# Mutating a minibinder against Matrilin-4

The target was a protein listed as Matrilin-4 from Sordariales, possibly a single domain of it. Its site comprised two helical stretches, around Ile35 to Ser40 and Asp84 to Thr96, along with Glu53 in a loop.

Target sequence: MAIPIASVGANRDVAEAIRNLLLPEYDVTHTCLDIGTALSELPAICSGQLETEISSGLGTNVERPISERLPPRAIVFGGGVPDDQVVAVTGVVHATAPNVKTVRVTREDIASAGADGPNPEVITEVLRKKLSEISL

The starting design, a 71-residue minibinder, met this site with strands and loops.

Starting sequence: SFNRNGVFWVVVKPPDGSPPHVIHRGPPPSKSRYRIMRVEDRYVVLLPDKNVSDEDVEEAVRRAREYVESQ

The predicted pose of the binder on its target:
Amino acid sequence: MAIPIASVGANRDVAEAIRNLLLPEYDVTHTCLDIGTALSELPAICSGQLETEISSGLGTNVERPISERLPPRAIVFGGGVPDDQVVAVTGVVHATAPNVKTVRVTREDIASAGADGPNPEVITEVLRKKLSEISL
Amino acid sequence: SFNRNGVFWVVVKPPDGSPPHVIHRGPPPSKSRYRIMRVEDRYVVLLPDKNVSDEDVEEAVRRAREYVESQ
Repeated sequence: MAIPIASVGANRDVAEAIRNLLLPEYDVTHTCLDIGTALSELPAICSGQLETEISSGLGTNVERPISERLPPRAIVFGGGVPDDQVVAVTGVVHATAPNVKTVRVTREDIASAGADGPNPEVITEVLRKKLSEISL
Repeated sequence: SFNRNGVFWVVVKPPDGSPPHVIHRGPPPSKSRYRIMRVEDRYVVLLPDKNVSDEDVEEAVRRAREYVESQ
């Protein structure tokens, strides 16, 4: 059974590719493409408000009945998300869902893995390593 | 307790790399734009995108310092 996670990123196409590449181990159920929706939607879904709107239209919960949804166990942040936004979202989510883990892929991580820019396959490799290193 | 009503949130990013945590709760965030500002290295203040005074920002910073000092 796939581990449900959420994501925050800026690029729809990259987010969609990463979701497909993280299967079958990780299921990106809810993706936010901007800070405003991340601050409102992620605390709600992570605290068990399973009816939370997915305003981006991205994530496997879009086609999932509410009764089958699970709260995300981690949030993954793309390298394009500024650090102060990562801190803000993490803090606000932890105020109501303190056990949710967070993972960030940085530009340094991607460069160290041999890519020049947001290559979905490289981003996924980095994410799989980081997600495997945390207790979910 | 940091579960008081207010107009802003203050989040601490601990220097030791442990997870960010809230030290001052604001109202539930809306989908509207937010003013997010870093105060010193460790504090992120999340403000509603409406008339937030310099006094409100200074209060948020003061409360963040008091939390850290109180251990």

Every structure and effect on binding described here was computed, not measured. Each candidate was built on the current lead, the best design up to that point. Residues belong to the binder unless labelled as the target's.

## 1. Val7Ala and Ile23Leu

With Val7Ala and Ile23Leu, the binder was predicted to be tighter than the starting design, and it became the current lead. Neither loop position 7 nor position 23 in the second strand touched the target consistently, before or after, so the contacts did not explain the gain.

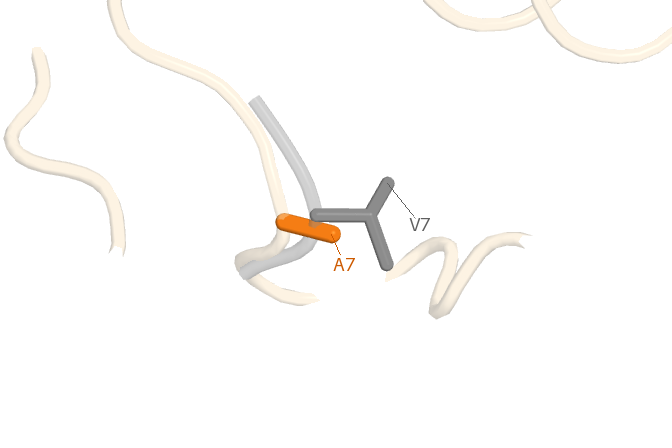
Val7Ala, with no target residue near enough to draw; close-ups show old side chains in gray, new ones in orange and target residues in blue. Throughout, dashed lines are the polar contacts of just the one model drawn; the text follows the consensus of the predictions, so the two can differ.

## 2. Arg25Val, Lys31Gln and Val44Tyr

Predicted affinity after Arg25Val, Lys31Gln and Val44Tyr was severely compromised, and no reliable binding arrangement emerged. Arg25 had hydrogen-bonded to the backbone of target Ala95. Lys31 had formed a salt bridge with target Glu53 and a hydrogen bond with target Ser55. Val44, in the fourth strand, had rested against target Asp84 and Val87, where tyrosine may have been too bulky.

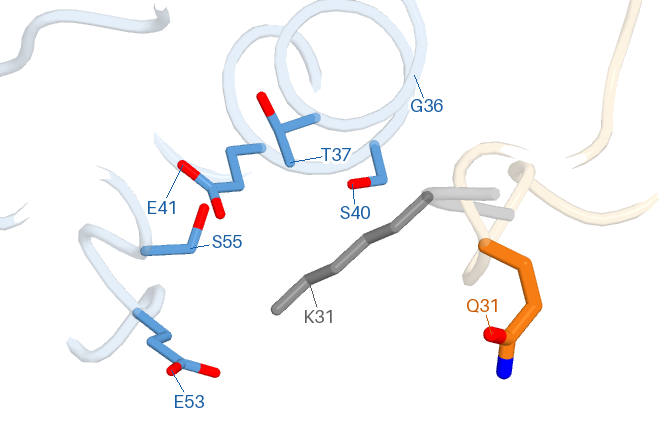
Lys31Gln with target Gly36, Thr37, Ser40, Glu41, Glu53 and Ser55.

## 3. Val11Ile and Arg38Asp

Val11Ile with Arg38Asp was classed as affinity-enhancing in the prediction, and both were carried forward. In the first strand, Ile11 kept valine's contacts with target Val87 and Gly91 and also reached target Ala88, plausibly filling space against the helix. Arg38 had only grazed target Asp83 and Asp84, and Asp38 grazed the latter. Better packing was an attractive explanation, but neither mutation was tested alone.

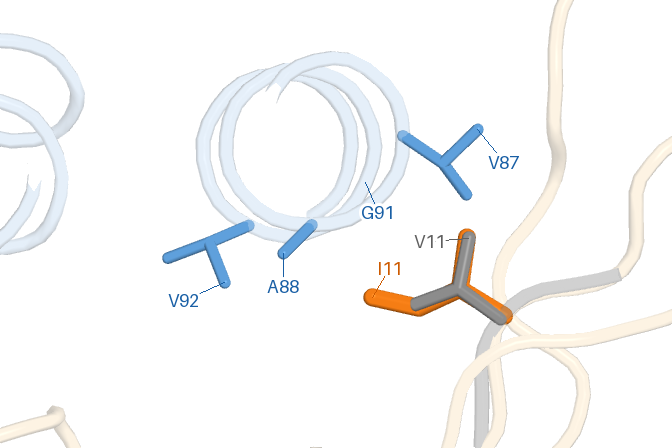
Val11Ile with target Val87, Ala88, Gly91 and Val92.

## 4. Phe8Val and Ser32Gly

Phe8Val and Ser32Gly gave a binder expected to be looser than the current lead, and the pair was dropped. Neither loop position had a lasting target contact in either design, leaving the loss unexplained.

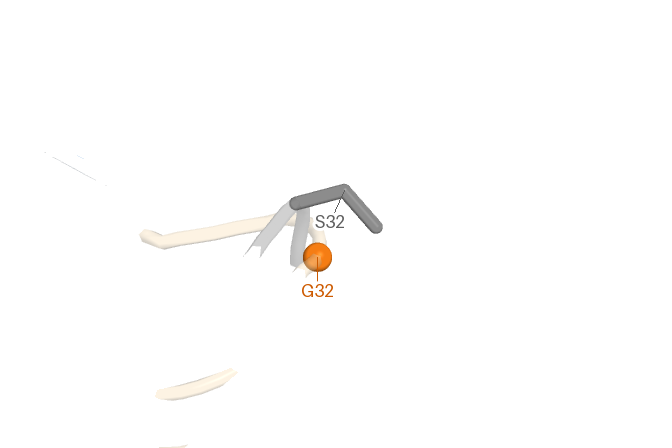
Ser32Gly, with no target residue close enough to show.

## 5. His21Lys, Ser32Gly and Met37Val

Modelled affinity improved with His21Lys, Ser32Gly and Met37Val, making this candidate the current lead. Strand positions 21 and 37 stayed clear of the target, while Gly32 now brushed target Gly36 and Thr37. Lys31 actually lost a salt bridge to target Glu41 and its hydrogen bond to target Ser55, so the contacts offered little explanation. Ser32Gly had now appeared in both a loss and a gain, a reminder that grouped mutations cannot be judged individually.

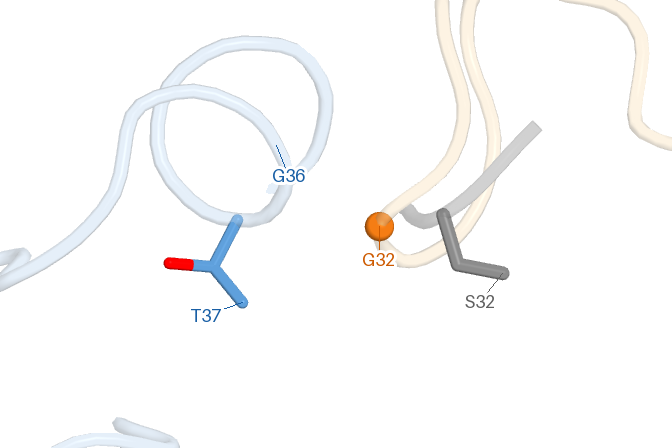
Ser32Gly with target Gly36 and Thr37.

## 6. Pro20Ser and Ile36Ser

Pro20Ser with Ile36Ser was predicted to be strongly affinity-reducing, and the complex could not be modelled with confidence. Loop residue Pro20 had lain against target Val87 and Thr90, and Ile36, in the third strand, against target Asp84 and Gln85. Small, polar serines probably replaced too little of that nonpolar surface.

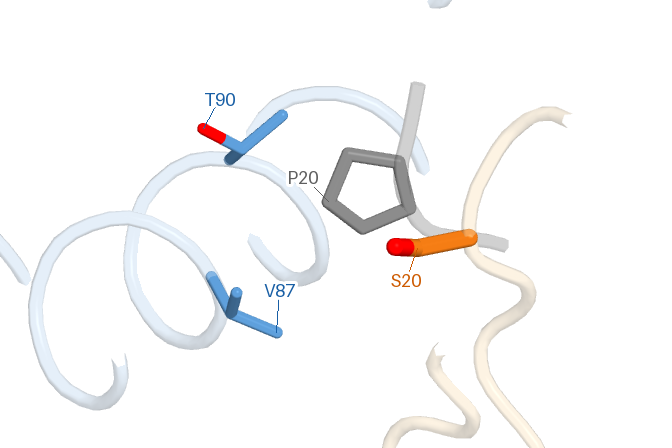
Pro20Ser, overlaid on the earlier design's pose, with target Val87 and Thr90.

## 7. Lys13Ala and Val44Ala

Lys13Ala and Val44Ala left the binder far looser than the current lead in the model. Ala13 still touched target Val87, as lysine had. However, Val44's packing against target Asp84 and Val87 dwindled to glancing contacts with those residues and target Ala88. Shortening both side chains may have left this patch underfilled.

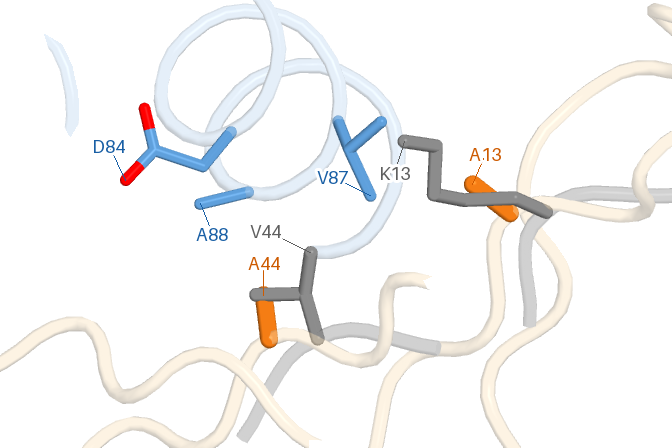
Val44Ala and Lys13Ala with target Asp84, Val87 and Ala88.

## 8. Ile11Leu, Pro20Leu and Tyr34Arg

Computed affinity fell sharply with Ile11Leu, Pro20Leu and Tyr34Arg, and the binder's placement became uncertain. Ile11 and Pro20 had both met target Val87, while loop residue Tyr34 had covered target Ile35, Gly36 and Leu39. Arginine would bring charge to that nonpolar patch, although the differently shaped leucines could also have contributed.

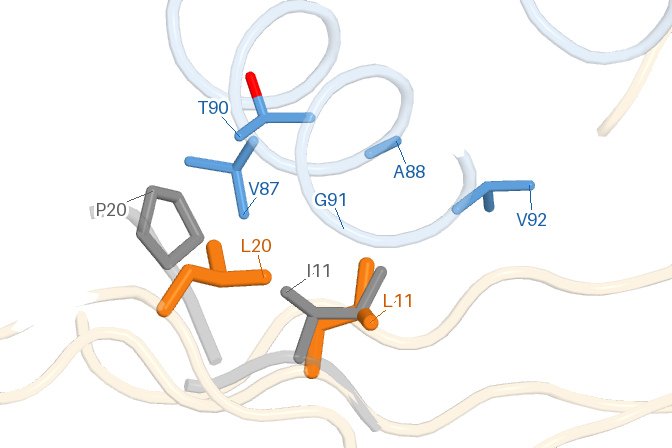
Ile11Leu and Pro20Leu with target Val87, Ala88, Thr90, Gly91 and Val92.

## 9. Arg25Lys and Val44Ile

Arg25Lys with Val44Ile was roughly affinity-neutral in the prediction, so the current lead stayed. Lys25 leaned on target Ala95 as arginine had. Ile44 retained target Asp84 and Val87 and added target Ala88. Both conservative mutations seemed tolerated, though the added contact brought no evident net benefit.

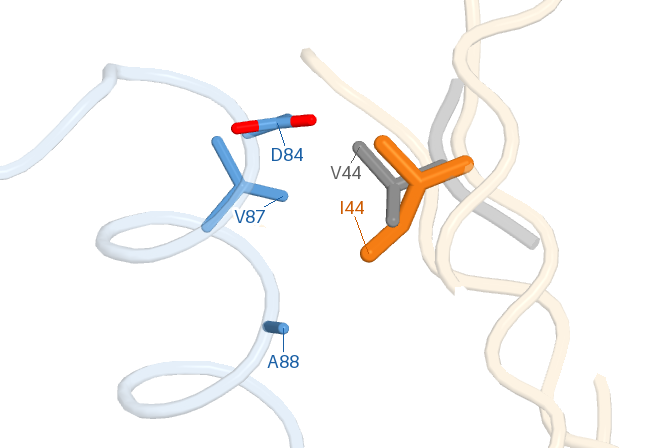
Val44Ile with target Asp84, Val87 and Ala88.

## 10. Trp9Tyr, Ile11Met and Pro20Asn

With Trp9Tyr, Ile11Met and Pro20Asn, binding was predicted to be far looser than in the current lead, and no trustworthy complex resulted. Trp9, in the first strand, had covered target Val92 and Ala95, while Ile11 and Pro20 had met the same helix around target Val87. A smaller ring, a more flexible chain and a polar amide could each have disturbed that fit.

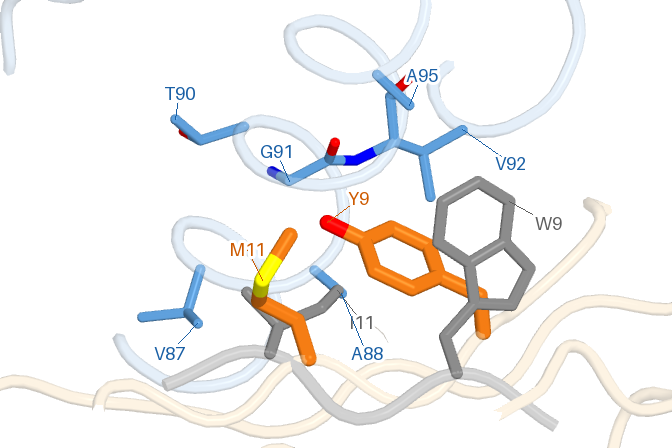
Ile11Met and Trp9Tyr, overlaid on the earlier design's pose, with target Val87, Ala88, Thr90, Gly91, Val92 and Ala95.

## 11. Pro29Ala and Leu46Phe

Expected affinity was badly compromised by Pro29Ala and Leu46Phe. Loop residue Pro29 had spanned target Leu39 and Val92, whereas alanine only skimmed target Asp34 and Ile35. In the fourth strand, Phe46 kept leucine's contact with target Leu39 and added target Ile35. These changed partners suggested that the binder had shifted, perhaps to accommodate the larger ring.

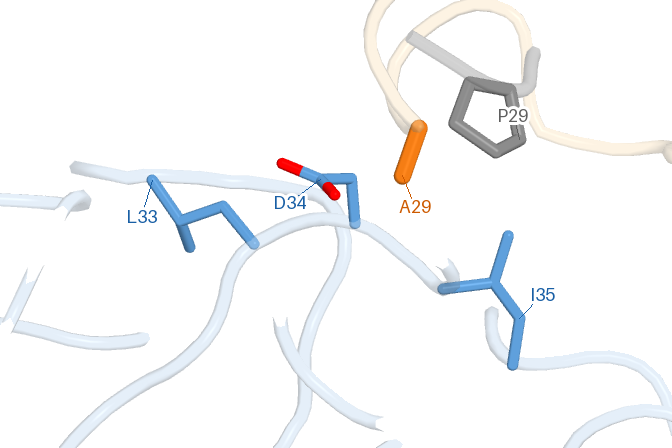
Pro29Ala, with the old binder overlaid on the new pose, beside target Leu33, Asp34 and Ile35.

## 12. Gly32Met and Tyr34Phe

Gly32Met with Tyr34Phe was computed to be strongly affinity-reducing. Met32 lost glycine's light touch on target Gly36 and Thr37. Phe34 kept target Leu39 but no longer met target Ile35 or Gly36. Either the bulkier residue at 32 or the missing hydroxyl at 34 may have unseated this loop.

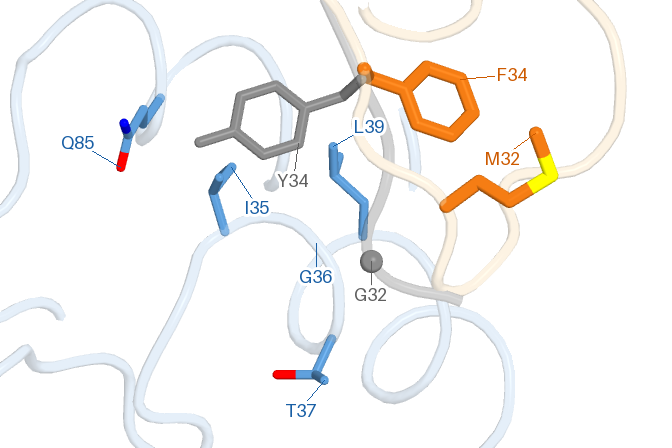
Tyr34Phe and Gly32Met with target Ile35, Gly36, Thr37, Leu39 and Gln85.

## 13. Ile11Leu, Lys31Glu and Tyr34Phe

Ile11Leu, Lys31Glu and Tyr34Phe made the binder looser than the current lead, according to the model. Leu11 preserved isoleucine's contacts, and Pro19 gained one with target His94. Phe34 again lost target Ile35. Glu31 gave up the salt bridge to target Glu53 and merely brushed target Ser40; a negative charge near that glutamate may have been unfavorable.

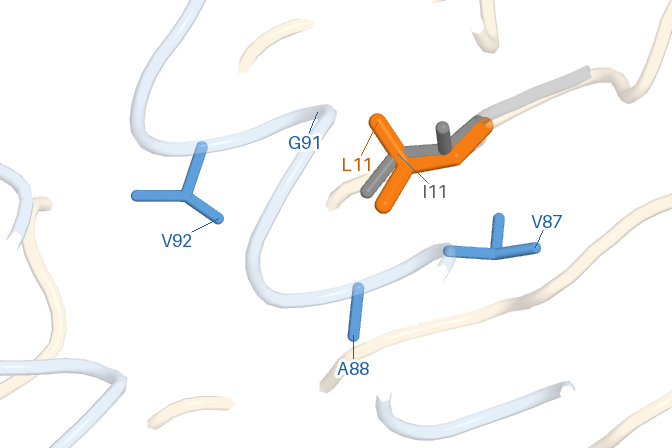
Ile11Leu with target Val87, Ala88, Gly91 and Val92.

## 14. Phe8Met and Lys13Ile

Predicted affinity dropped steeply with Phe8Met and Lys13Ile, leaving no convincing bound structure. Phe8 had made no persistent target contact, while Lys13 had rested on target Val87. Branched isoleucine may have fitted poorly where a slender lysine had lain, or Phe8 may have supported the binder's own fold.

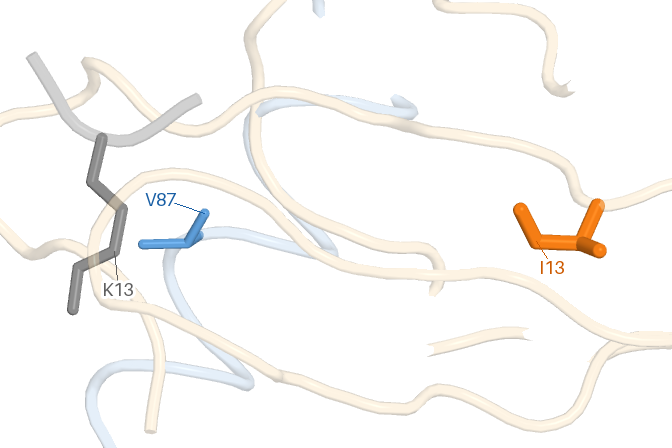
Lys13Ile, overlaid on the earlier design's pose, with target Val87.

## 15. Pro29Val and Lys31Ala

Pro29Val with Lys31Ala was classed as about affinity-neutral by the calculation and was not adopted. Val29 kept target Leu39 but lost target Val92. Ala31 could not form the salt bridge with target Glu53 and only grazed target Ser40. That bridge therefore appeared dispensable, at least alongside Val29, perhaps because exposed charges are already well solvated.

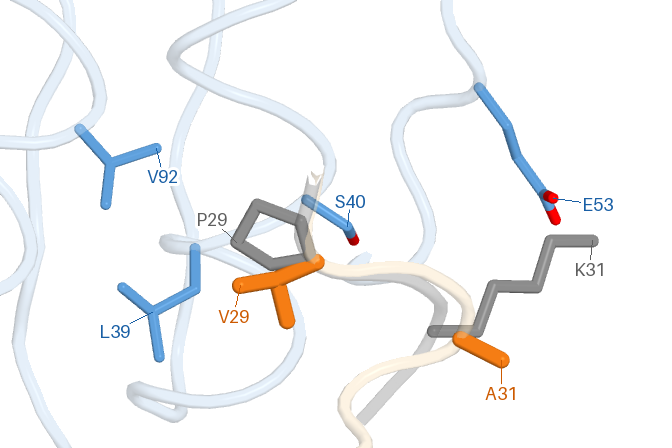
Pro29Val and Lys31Ala with target Leu39, Ser40, Glu53 and Val92.

## 16. Pro20Val, Ser30Pro and Asp38Asn

Pro20Val, Ser30Pro and Asp38Asn yielded a binder expected to be much looser than the current lead. Val20 barely reached target Val87 and Thr90, where proline had fitted closely, and Pro30 lost serine's faint contact with target Ser40. Asn38 settled more firmly against target Asp84. Removing one proline and introducing another may have reshaped both loops.

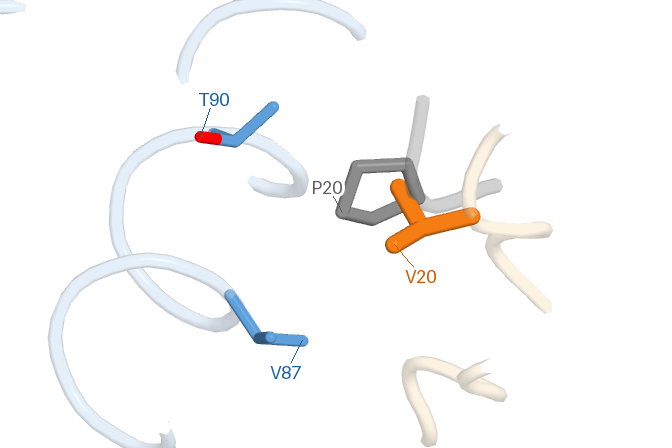
Pro20Val with target Val87 and Thr90.

## 17. Lys13Thr, Pro29Val and Asp38Glu

Modelled affinity was heavily compromised by Lys13Thr, Pro29Val and Asp38Glu, with no dependable pose. Lys13 had met target Val87, and Pro29 target Leu39 and Val92. Because Val29 had been tolerated in candidate 15, suspicion fell on the shorter, branched Thr13 or on Glu38, which could extend its charge toward target Asp84.

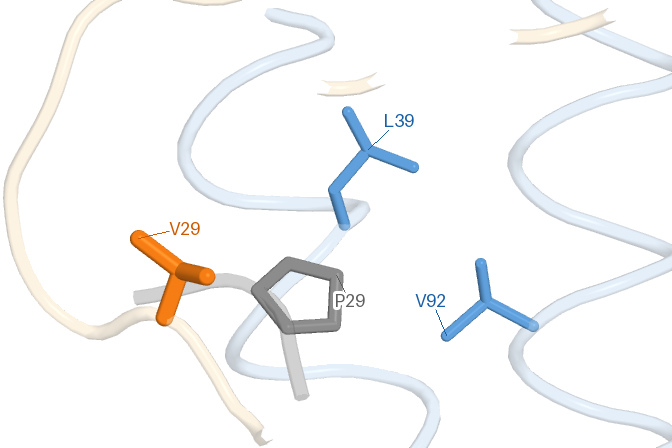
Pro29Val, overlaid on the earlier design's pose, with target Leu39 and Val92.

## 18. Lys31His and Asp38Arg

Lys31His with Asp38Arg was predicted to be strongly affinity-reducing. His31 lost the bridge to target Glu53 and skimmed target Ser40, while Arg38, like aspartate, hardly touched target Asp84. Ala31 had lost the same bridge without evident cost, so the contacts did not account for so large a drop.

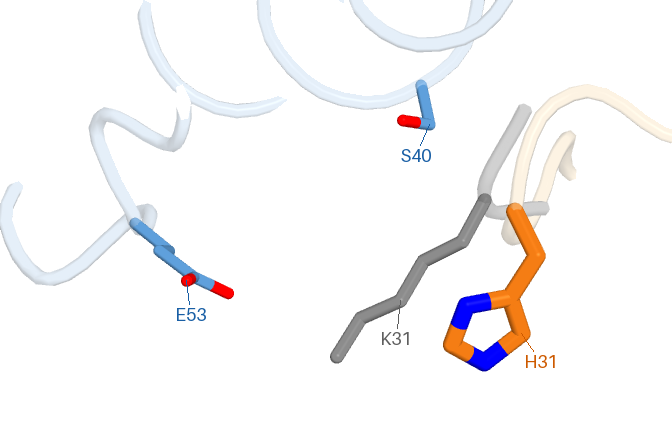
Lys31His with target Ser40 and Glu53.

## 19. Trp9Tyr and Gly32Val

Trp9Tyr and Gly32Val produced a binder predicted to be looser than the current lead. The smaller Tyr9 kept target Val92 but lost target Ala95, and Val32 lost glycine's slight contact with target Gly36 and Thr37. Nearby, Lys31 separated from target Glu53, and Tyr34 from target Gly36 and Leu39, suggesting that the loop had moved.

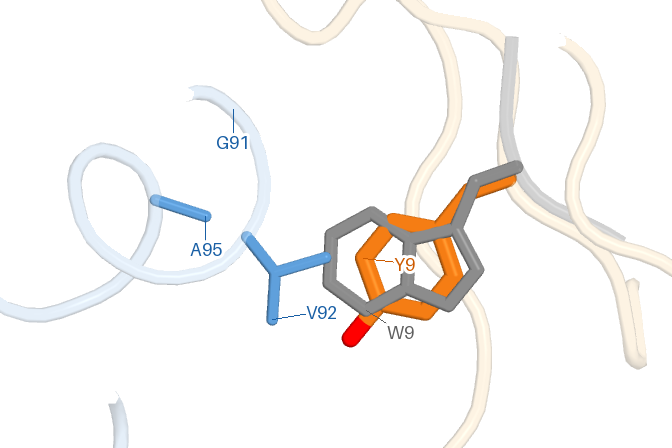
Trp9Tyr with target Gly91, Val92 and Ala95.

## The resulting design

Candidate 5 was the best overall, with a confidently modelled interface and far better predicted binding than the start. It carried Val7Ala, Val11Ile, His21Lys, Ile23Leu, Ser32Gly, Met37Val and Arg38Asp.

Final sequence: SFNRNGAFWVIVKPPDGSPPKVLHRGPPPSKGRYRIVDVEDRYVVLLPDKNVSDEDVEEAVRRAREYVESQ

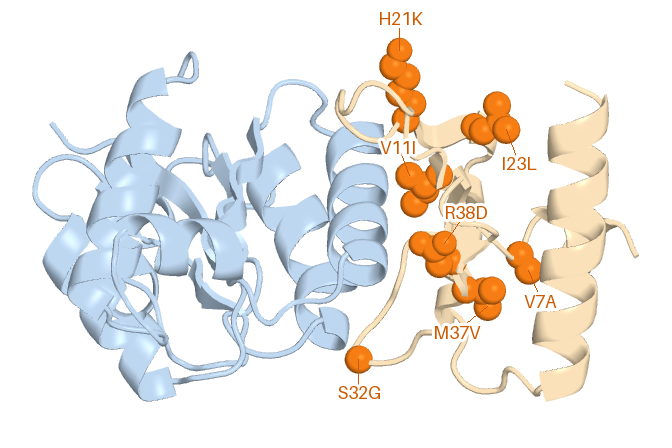
The final complex, with the target in pale blue, the binder in pale orange and side chains that differ from the start as orange spheres.

## What this target wants from a binder

The predictions favored close, largely nonpolar packing across both helices, though grouped mutations made every single-position preference an inference.

Along the target helix from Asp84 to Ala95, they favored a large aromatic ring at Trp9, branched aliphatic residues at Ile11, Val22 and Ile36, and valine or isoleucine at 44. Lys13 and Pro20 flanked target Val87, and every candidate replacing either fared far worse in the model. Arginine or lysine at 25 served against target Ala95.

Around target Leu39, the predictions favored Tyr34, Leu46 and proline or valine at 29, with glycine at 32. Lys31 paired with target Glu53, but alanine seemed acceptable. Asp38 was preferred for reasons its contacts did not reveal.

The changes to avoid, on these predictions, were small or polar replacements at the packing positions, aromatic bulk at 44 or 46, methionine or valine at 32, and glutamate or histidine at 31.